# Nanobody replacements at the surface of an Aspergillus YCII-related protein

The target is a YCII-related domain-containing protein from Aspergillus, possibly a single domain of it: MSFYRLSRGVPTLPLAKASLPRGVASPRHVGKRSMATANSKKKEFLCILPDKPDALNLRKQVRPAHLEDIKPLVASGRVVAGGAMVERHPEEGEGVPFKGSMMIYTGESIEDVRETLMKDIYAKSGVWDLEKAQIIPFISAIREQLSKR

The starting binder is a nanobody (VHH): QVQLVESGGGSVQAGGSLRLSCAASGSTSSINIMGWFRQAPGKEREGVAALRTSDGRTYYADSVKGRFTVSLDNAKNTVYLQMNSLKPEDTALYYCAATNLGYTLSNDPLDYDYWGQGTQVTVSA

Computed backbone of the complex, before any changes:
């Protein structure tokens, strides 16, 4: 399956291509489909999701809805990390200068992950600049909990 | 979902003191910053004080520094605003706010995801 926006210089519109998986996960065996889904690799995708230039206040206004959109994805393991990208680390008393999101989604393919992220209020409301989004197959090596020290 | 409930508002003469409370409930483990905002009639909502829950660091608006103190009781998930040496210009509806986005103490109301309904503070001359 080709990566439309990342490594291949895909223009602003999706190029050919691609879903492609074989139909090996045939649904004729629902129980086996569930086992095949549990048997599928946990493929992770690092997503760099820049905001549109004038989206700062809109992002802040819809952020509560974004947090609600993320909850079921975290619970199901479809999102395993996430955070905000900023223009700079703000000083105390300054507003947060958001410039985008970093997310690690799980999914079967780049197309699967794109479908998931497009349901987010940040995508639907035009906070994220989807033409500049990068969806990169990713293998986690180290990831610690936010309950940090 | 996080709910915030303010209490402790009331009327006091100038020079007096009040202590506001904000009890947080729901998914409170994700809250990184709690803050106090106020809105006087005809004015924009303004930041008063904020506290980072992880290390207790605080921020105060210049207009209240030295008079107001924000603190946290982790066991009760409750943030307090101790207001001393109150002035008539402190009269406002005081709101508690919270966010899970939070390594810095923002004064921008748009950086806060959850809001209480407000508690009235009235300071008479």
């Amino acid at each position: 399956m080709s990566f439309y926006r990342l490594s291949r210089g895909v223009p602003t519109l999706p190029l050919a291509k691609a879903s492609l998986p074989r139909g090996v996960a045939s649904p004729r065996h629902v129980g086996k489909r569930s086992m095949a889904t549990a048997n599928s690799k946990k493929k992770e995708f690092l997503c760099i999701l820049p905001d549109k230039p004038d989206a700062l206040n809109l992002r802040k206004q819809v952020r509560p809805a974004h947090l609600e959109d993320i909850k079921p994805l975290v619970a199901s393991g479809r999102v395993v990390a996430g955070g905000a990208m900023v223009e700079r680390h703000p000083e105390e008393g300054e507003g947060v200068p958001f410039k985008g999101s970093m997310m690690i989604y799980t999914g079967e393919s780049i197309e699967d992950v794109r479908e998931t992220l497009m349901k987010d209020i940040y995508a639907k409301s035009g906070v994220w600049d989807l033409e500049k989004a990068q969806i990169i197959p990713f293998i986690s090596a180290i990831r610690e909990q936010l309950s940090k020290r | 979902q996080v709910q915030l409930v303010e209490s402790g508002g009331g009327s006091v003469q100038a020079g007096g003191s009040l202590r506001l409370s904000c009890a947080a409930s729901g998914s409170t483990s994700s809250i990184n910053i709690m803050g106090w905002f106020r809105q006087a009639p005809g004015k924009e909502r303004e930041g008063v004080a904020a506290l980072r829950t992880s290390d207790g660091r605080t921020y105060y608006a210049d207009s209240v520094k030295g008079r107001f103190t924000v603190s946290l009781d982790n066991a009760k998930n409750t943030v307090y605003l101790q207001m001393n040496s109150l002035k008539p210009e402190d009269t406002a509806l005081y709101y508690c706010a919270a966010t899970n986005l939070g390594y810095t103490l923002s004064n921008d109301p748009l950086d806060y995801d959850y809001w209480g309904q407000g508690t009235q503070v009235t300071v008479s001359a």

Residues are numbered sequentially along each chain, not by an antibody scheme. All structures and effects on binding described here are computed predictions, not laboratory measurements.

## The site

The site has two main parts. A target helix presents the basic K60 and R63, the nonpolar P64 and L67, and the acidic E68. A target loop from P90 to V96 is rich in glutamate and glycine.

In the starting design, CDR2 residues R52 and R57 form salt bridges with target E92, while CDR3 residues 103 to 107 run along the loop. At the helix, binder D108 and D111 pair with target K60, and binder D113 pairs with target R63. Each candidate is made from, and compared with, the best design so far, called the parent.

## CDR3 along the target's loop and helix

Candidate 1 carries T104F and S106W in CDR3 and is expected to be a much weaker binder. In the parent, T104 rests against target P90, and S106 only grazes target E94, G95 and V96. The candidate cannot be placed reliably on the target. Two aromatic side chains may be too bulky so close to the loop, although neither can be blamed alone.

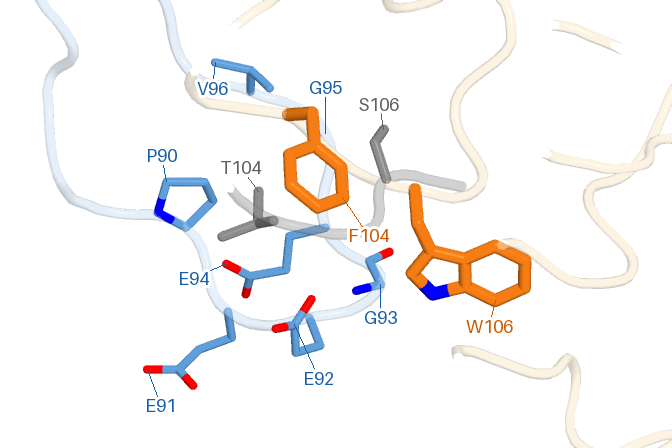
T104F and S106W are overlaid on the parent's pose beside target P90 to V96, with old side chains in gray, new ones in orange and target residues in blue. Each close-up shows one of several predicted models, with close polar atoms joined by dashes; the text counts only contacts that most of the models share.

Candidate 2 makes the single CDR3 replacement T99D, which is predicted to improve binding. Binder T99 lies at the edge of contact with target R63, and D99 has no consistent partner. The pose shifts, however, and binder T104 gains a hydrogen bond to the backbone of target E91. A negative charge near R63 may help through longer-range attraction, but the direct contacts do not establish this. The candidate becomes the parent.

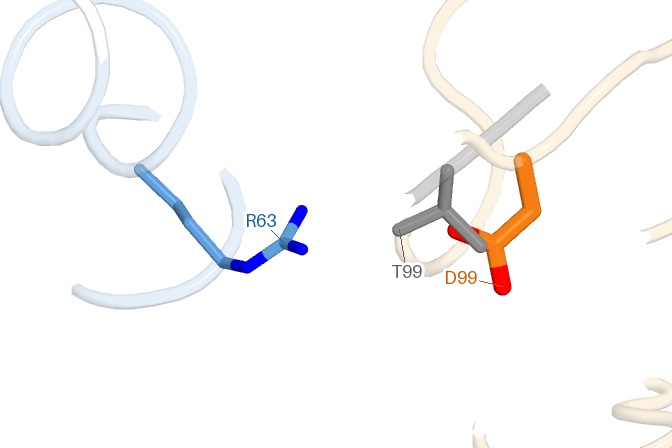
T99D is shown with target R63.

Candidate 3 combines T104V, L105P and D113Y in CDR3, and its predicted binding is stronger. Binder V104 gives up the threonine's hydrogen bond but lies against target E91 and E92 as well as P90. Binder P105 keeps the leucine's contact with target E92 and its main-chain hydrogen bond with G93, and its ring may stiffen CDR3. Binder Y113 trades a salt bridge with target R63 for packing against P64 and L67 and a hydrogen bond to E68, a plausible match for an aromatic ring with a polar tip.

In the shifted pose, binder D99 takes over the salt bridge with target R63. Binder N32 and S54 reach target K148, while binder L110 leaves target N57. The gain cannot be assigned to one replacement, and all three are carried forward.

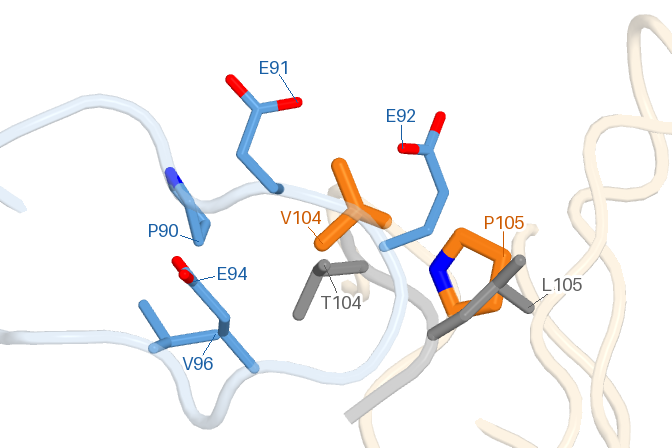
T104V and L105P are shown with target P90, E91, E92, E94 and V96.

Candidate 4 introduces Y103H, D111I and Y113H in CDR3, a set predicted to diminish binding sharply. In the parent, Y103 contacts target H89 and P90, and Y113 spans target P64, L67 and E68. Binder D111 forms a salt bridge with target K60 and a hydrogen bond to the backbone of V96. Isoleucine can make neither bond with its side chain, and histidine has less reach than tyrosine. Either could matter, but no dependable pose is available to show which.

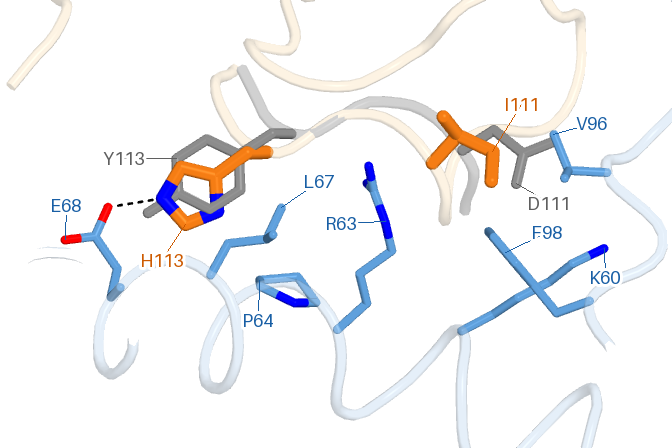
D111I and Y113H appear with target K60, R63, P64, L67, E68, V96 and F98.

## CDR2 and CDR3 around the target's acidic loop

With S54Q in CDR2 and S106R and D111E in CDR3, candidate 5 has far weaker predicted binding. Binder residue 54 moves from target K148 to S147. Binder R106 touches target V96 but lacks the serine's hydrogen bond to the E94 backbone, and binder N107 loses its bond to the backbone of target G95. Binder E111 preserves the aspartate's interactions, and binder L101 gains contact with target F98. The lost backbone bonds suggest that longer side chains disturb a close fit against the loop.

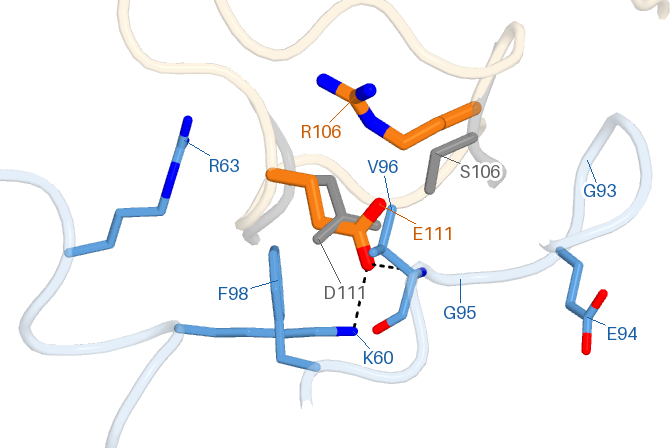
D111E and S106R are drawn with target K60, R63, G93 to V96 and F98.

Candidate 6 pairs Y59I in CDR2 with P105D in CDR3 and is predicted to impair binding severely. Both new residues still touch target E92, but I59 loses the tyrosine's contact with target G93, and D105 loses the main-chain hydrogen bond to that glycine. The salt bridge from binder R57 to target E92 also disappears, as does the packing of binder V104 against target P90 and E92. New contacts from binder L101 to target R63 and F98 do not appear to compensate. An aspartate beside a glutamate-rich loop is plausibly repelled, though Y59I may contribute too.

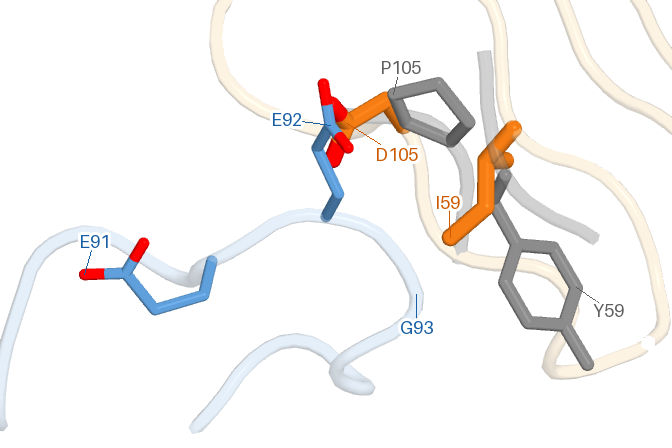
P105D and Y59I are shown with target E91, E92 and G93.

Candidate 7, with T58I in CDR2 and Y103S in CDR3, is expected to be a stronger binder. Binder residue 58 only brushes target E92, before and after. Binder S103 gives up the tyrosine's hydrogen bond to target H89 and its packing against H89 and P90, leaving a marginal contact with P90. Binder N32 also loses its hydrogen bond to target K148. These contacts do not explain the gain, but they suggest that the tyrosine is dispensable. Both replacements enter the parent.

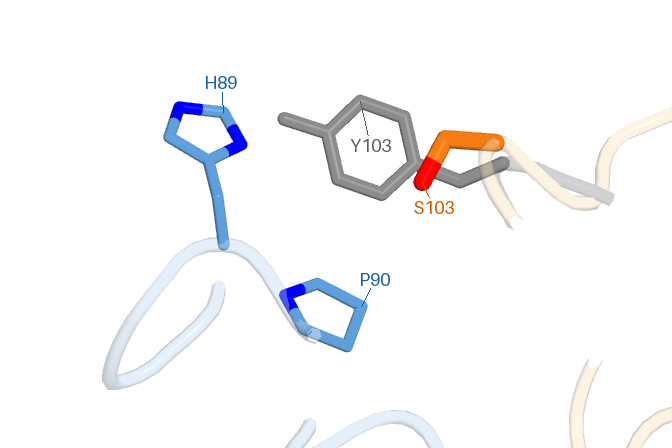
Y103S is shown with target H89 and P90.

## The target's helix face and E92

Candidate 8 carries N107S, D111T and Y113W in CDR3, and predicted binding is much weaker. The parent's N107 hydrogen-bonds to the backbone of target G93 and G95, its D111 links target K60 and V96, and its Y113 bonds to target E68. The candidate has no reliable pose, so any explanation rests on chemistry. Serine may be too short to reach the loop, threonine has no charge to offer K60, and tryptophan is bulkier than tyrosine and lacks its hydroxyl.

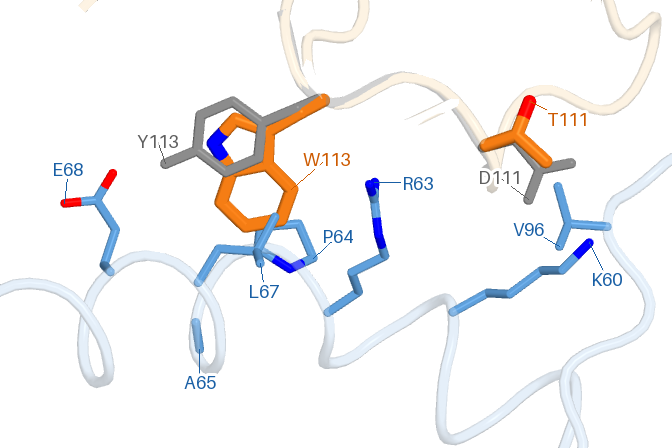
Y113W and D111T are overlaid on the parent's pose near target K60, R63, P64, L67, E68 and V96.

Candidate 9 combines T28I in CDR1 with D99S and L101E in CDR3, leaving predicted binding essentially unchanged. Binder residue 28 makes no lasting target contact in either form. Binder S99 loses the salt bridge with target R63, but E101, replacing a leucine that lay against target L67, forms one instead. As the pose shifts, binder Y113 exchanges its contacts with target L67 and E68 for a hydrogen bond to R63, and binder L110 regains target N57. One acid seems to stand in for the other. The parent is retained.

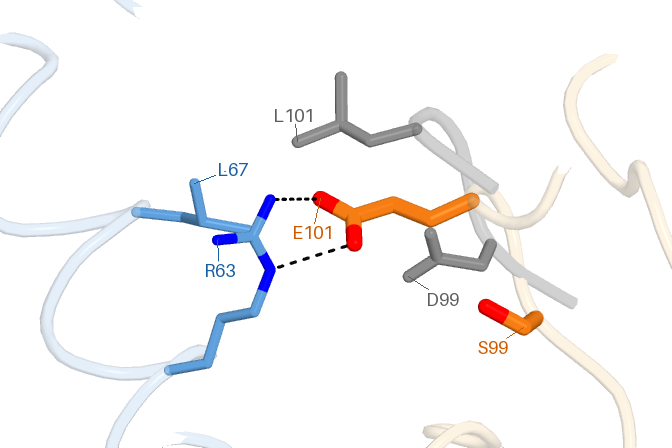
L101E and D99S appear with target R63 and L67.

Candidate 10 changes only CDR2, with R57W, and is predicted to diminish binding greatly. Binder R57 both lies against target E92 and forms a salt bridge with it, whereas the tryptophan variant finds no convincing placement. A large neutral ring apparently cannot substitute for a flexible, positively charged side chain beside this glutamate.

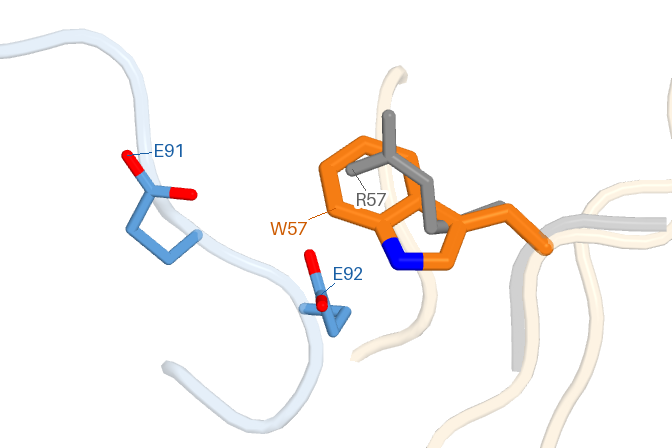
R57W is overlaid on the parent's pose beside target E91 and E92.

The CDR3 replacements L101Y, D108N and Y113F give candidate 11, which is expected to be a far weaker binder. In the parent, L101 touches target L67, D108 pairs with target K60, and Y113 bonds to target E68. The new contacts are uncertain because the complex is poorly defined. Loss of the charge at 108, loss of the hydroxyl at 113 and added bulk at 101 are all possible causes.

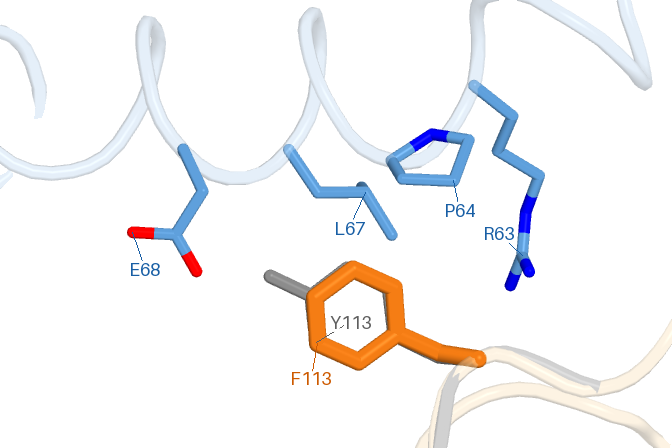
Y113F is overlaid on the parent's pose with target R63, P64, L67 and E68.

Candidate 12 brings together S103L, P105R and D111E in CDR3, and is predicted to impair binding heavily. The parent's S103 hardly meets target P90, whereas its P105 engages target E92 and G93 and its D111 engages target K60 and V96. No trustworthy pose emerges for the candidate. Removing the proline or lengthening the acid could upset the fit along the loop, and an effect of the leucine cannot be excluded.

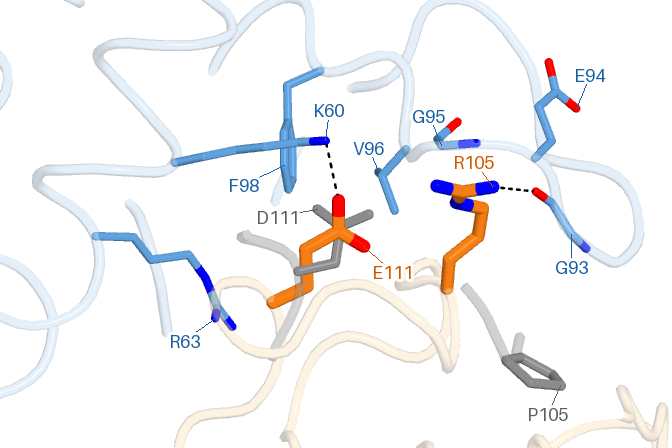
D111E and P105R are drawn with target K60, R63, G93 to V96 and F98.

## CDR3 at target G93 and R63

For candidate 13, which carries N107D alone, predicted binding is far weaker. Binder N107 lies against target G93 and E94 and hydrogen-bonds to the backbone of G93 and G95, while the aspartate variant cannot be positioned with confidence. The two side chains are nearly the same size, so the likely causes are the loss of the amide's hydrogen-bond donor and a new negative charge beside target E94.

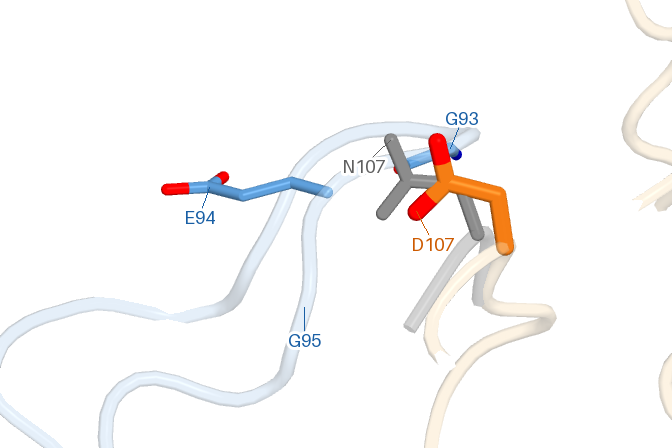
N107D is shown with target G93, E94 and G95.

Candidate 14 makes the replacement D99N and is expected to be a much weaker binder. The salt bridge from binder D99 to target R63 is lost, and N99 finds no stable partner. The pose shifts, binder L101 leaves target L67, and binder Y113 bonds to target R63 instead of E68. Unlike candidate 9, this design supplies no substitute acid, which supports the inference that R63 needs a negatively charged partner.

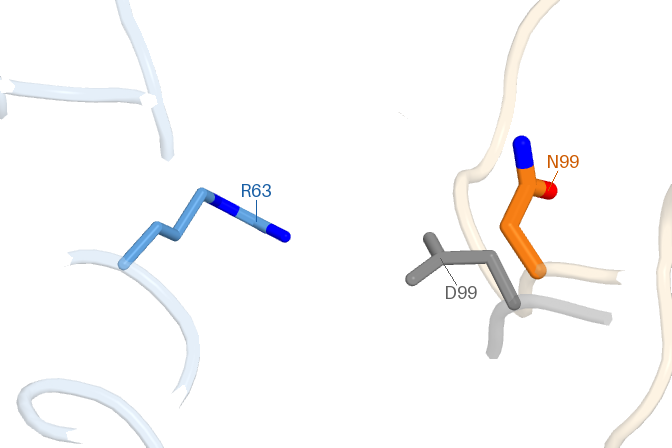
D99N is shown with target R63.

In candidate 15, P105R by itself is predicted to diminish binding steeply. The parent's proline sits against target E92 and shares a main-chain hydrogen bond with target G93, whereas the arginine variant has no well-defined pose. This replacement could thus be enough to account for candidate 12. Since the design with aspartate here also fares poorly, and the starting leucine makes the same contacts as proline, the position seems to prefer nonpolar packing to either charge.

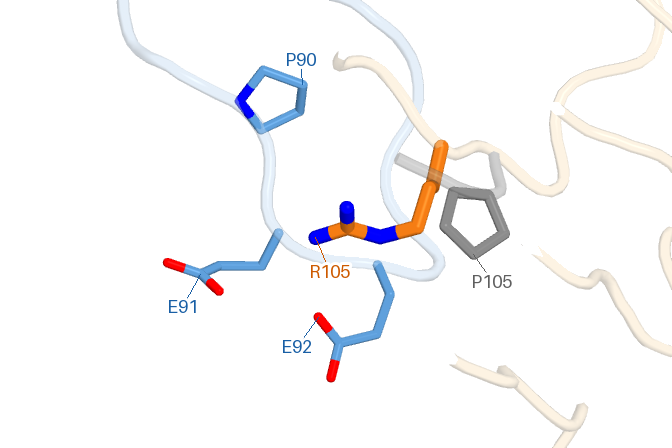
P105R is overlaid on the parent's pose beside target P90, E91 and E92.

Candidate 16 pairs N100S with L101E, and its predicted binding is weaker. Binder N100 has no regular partner, while S100, in a shifted pose, hydrogen-bonds through its backbone to target R8. Binder E101 gives up the leucine's contact with target L67, touches R8 and forms a salt bridge with R63. The added contacts do not explain the decline. With binder D99 still present, a second acid near target R63 may add too little to repay the lost nonpolar packing.

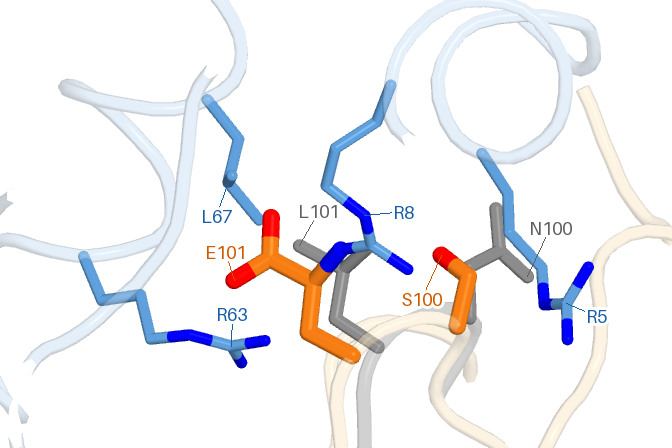
L101E and N100S appear with target R5, R8, R63 and L67.

## The whole interface

The best design overall is candidate 7, which carries T58I, T99D, Y103S, T104V, L105P and D113Y: QVQLVESGGGSVQAGGSLRLSCAASGSTSSINIMGWFRQAPGKEREGVAALRTSDGRIYYADSVKGRFTVSLDNAKNTVYLQMNSLKPEDTALYYCAADNLGSVPSNDPLDYYYWGQGTQVTVSA

It is expected to be a much stronger binder than the starting nanobody, although confidence in its modelled interface is only moderate.

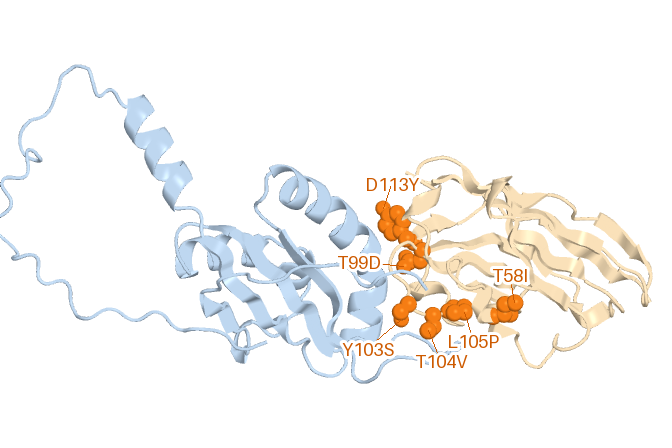
The final complex is shown with the target in pale blue, the binder in pale orange and the side chains that differ from the start as orange spheres.

At the target helix, the predictions favor acids facing the basic residues: binder D108 and D111 for target K60, and binder D99 for target R63. An acid at binder 101 appears able to replace D99 but shows no benefit alongside it. Binder L101 and Y113 cover the helix's nonpolar patch, with the tyrosine also reaching target E68. The preferences at 108, 111 and 113 are less certain, because these positions change only in combination with others.

At the target loop, the predictions favor arginine at binder 57 for target E92, with Y59 beside it, and compact nonpolar residues such as valine and proline at binder 104 and 105. Small, neutral polar side chains at binder S106 and N107 supply hydrogen bonds to the loop's backbone, and position 103 does not need an aromatic ring. The changes to avoid are leaving target R63 without an acid, replacing binder R57 with a neutral aromatic, charging position 105 and placing an acid at 107. Bulky residues at 104 and 106, and departures from aspartate at 111, are probably also unfavorable.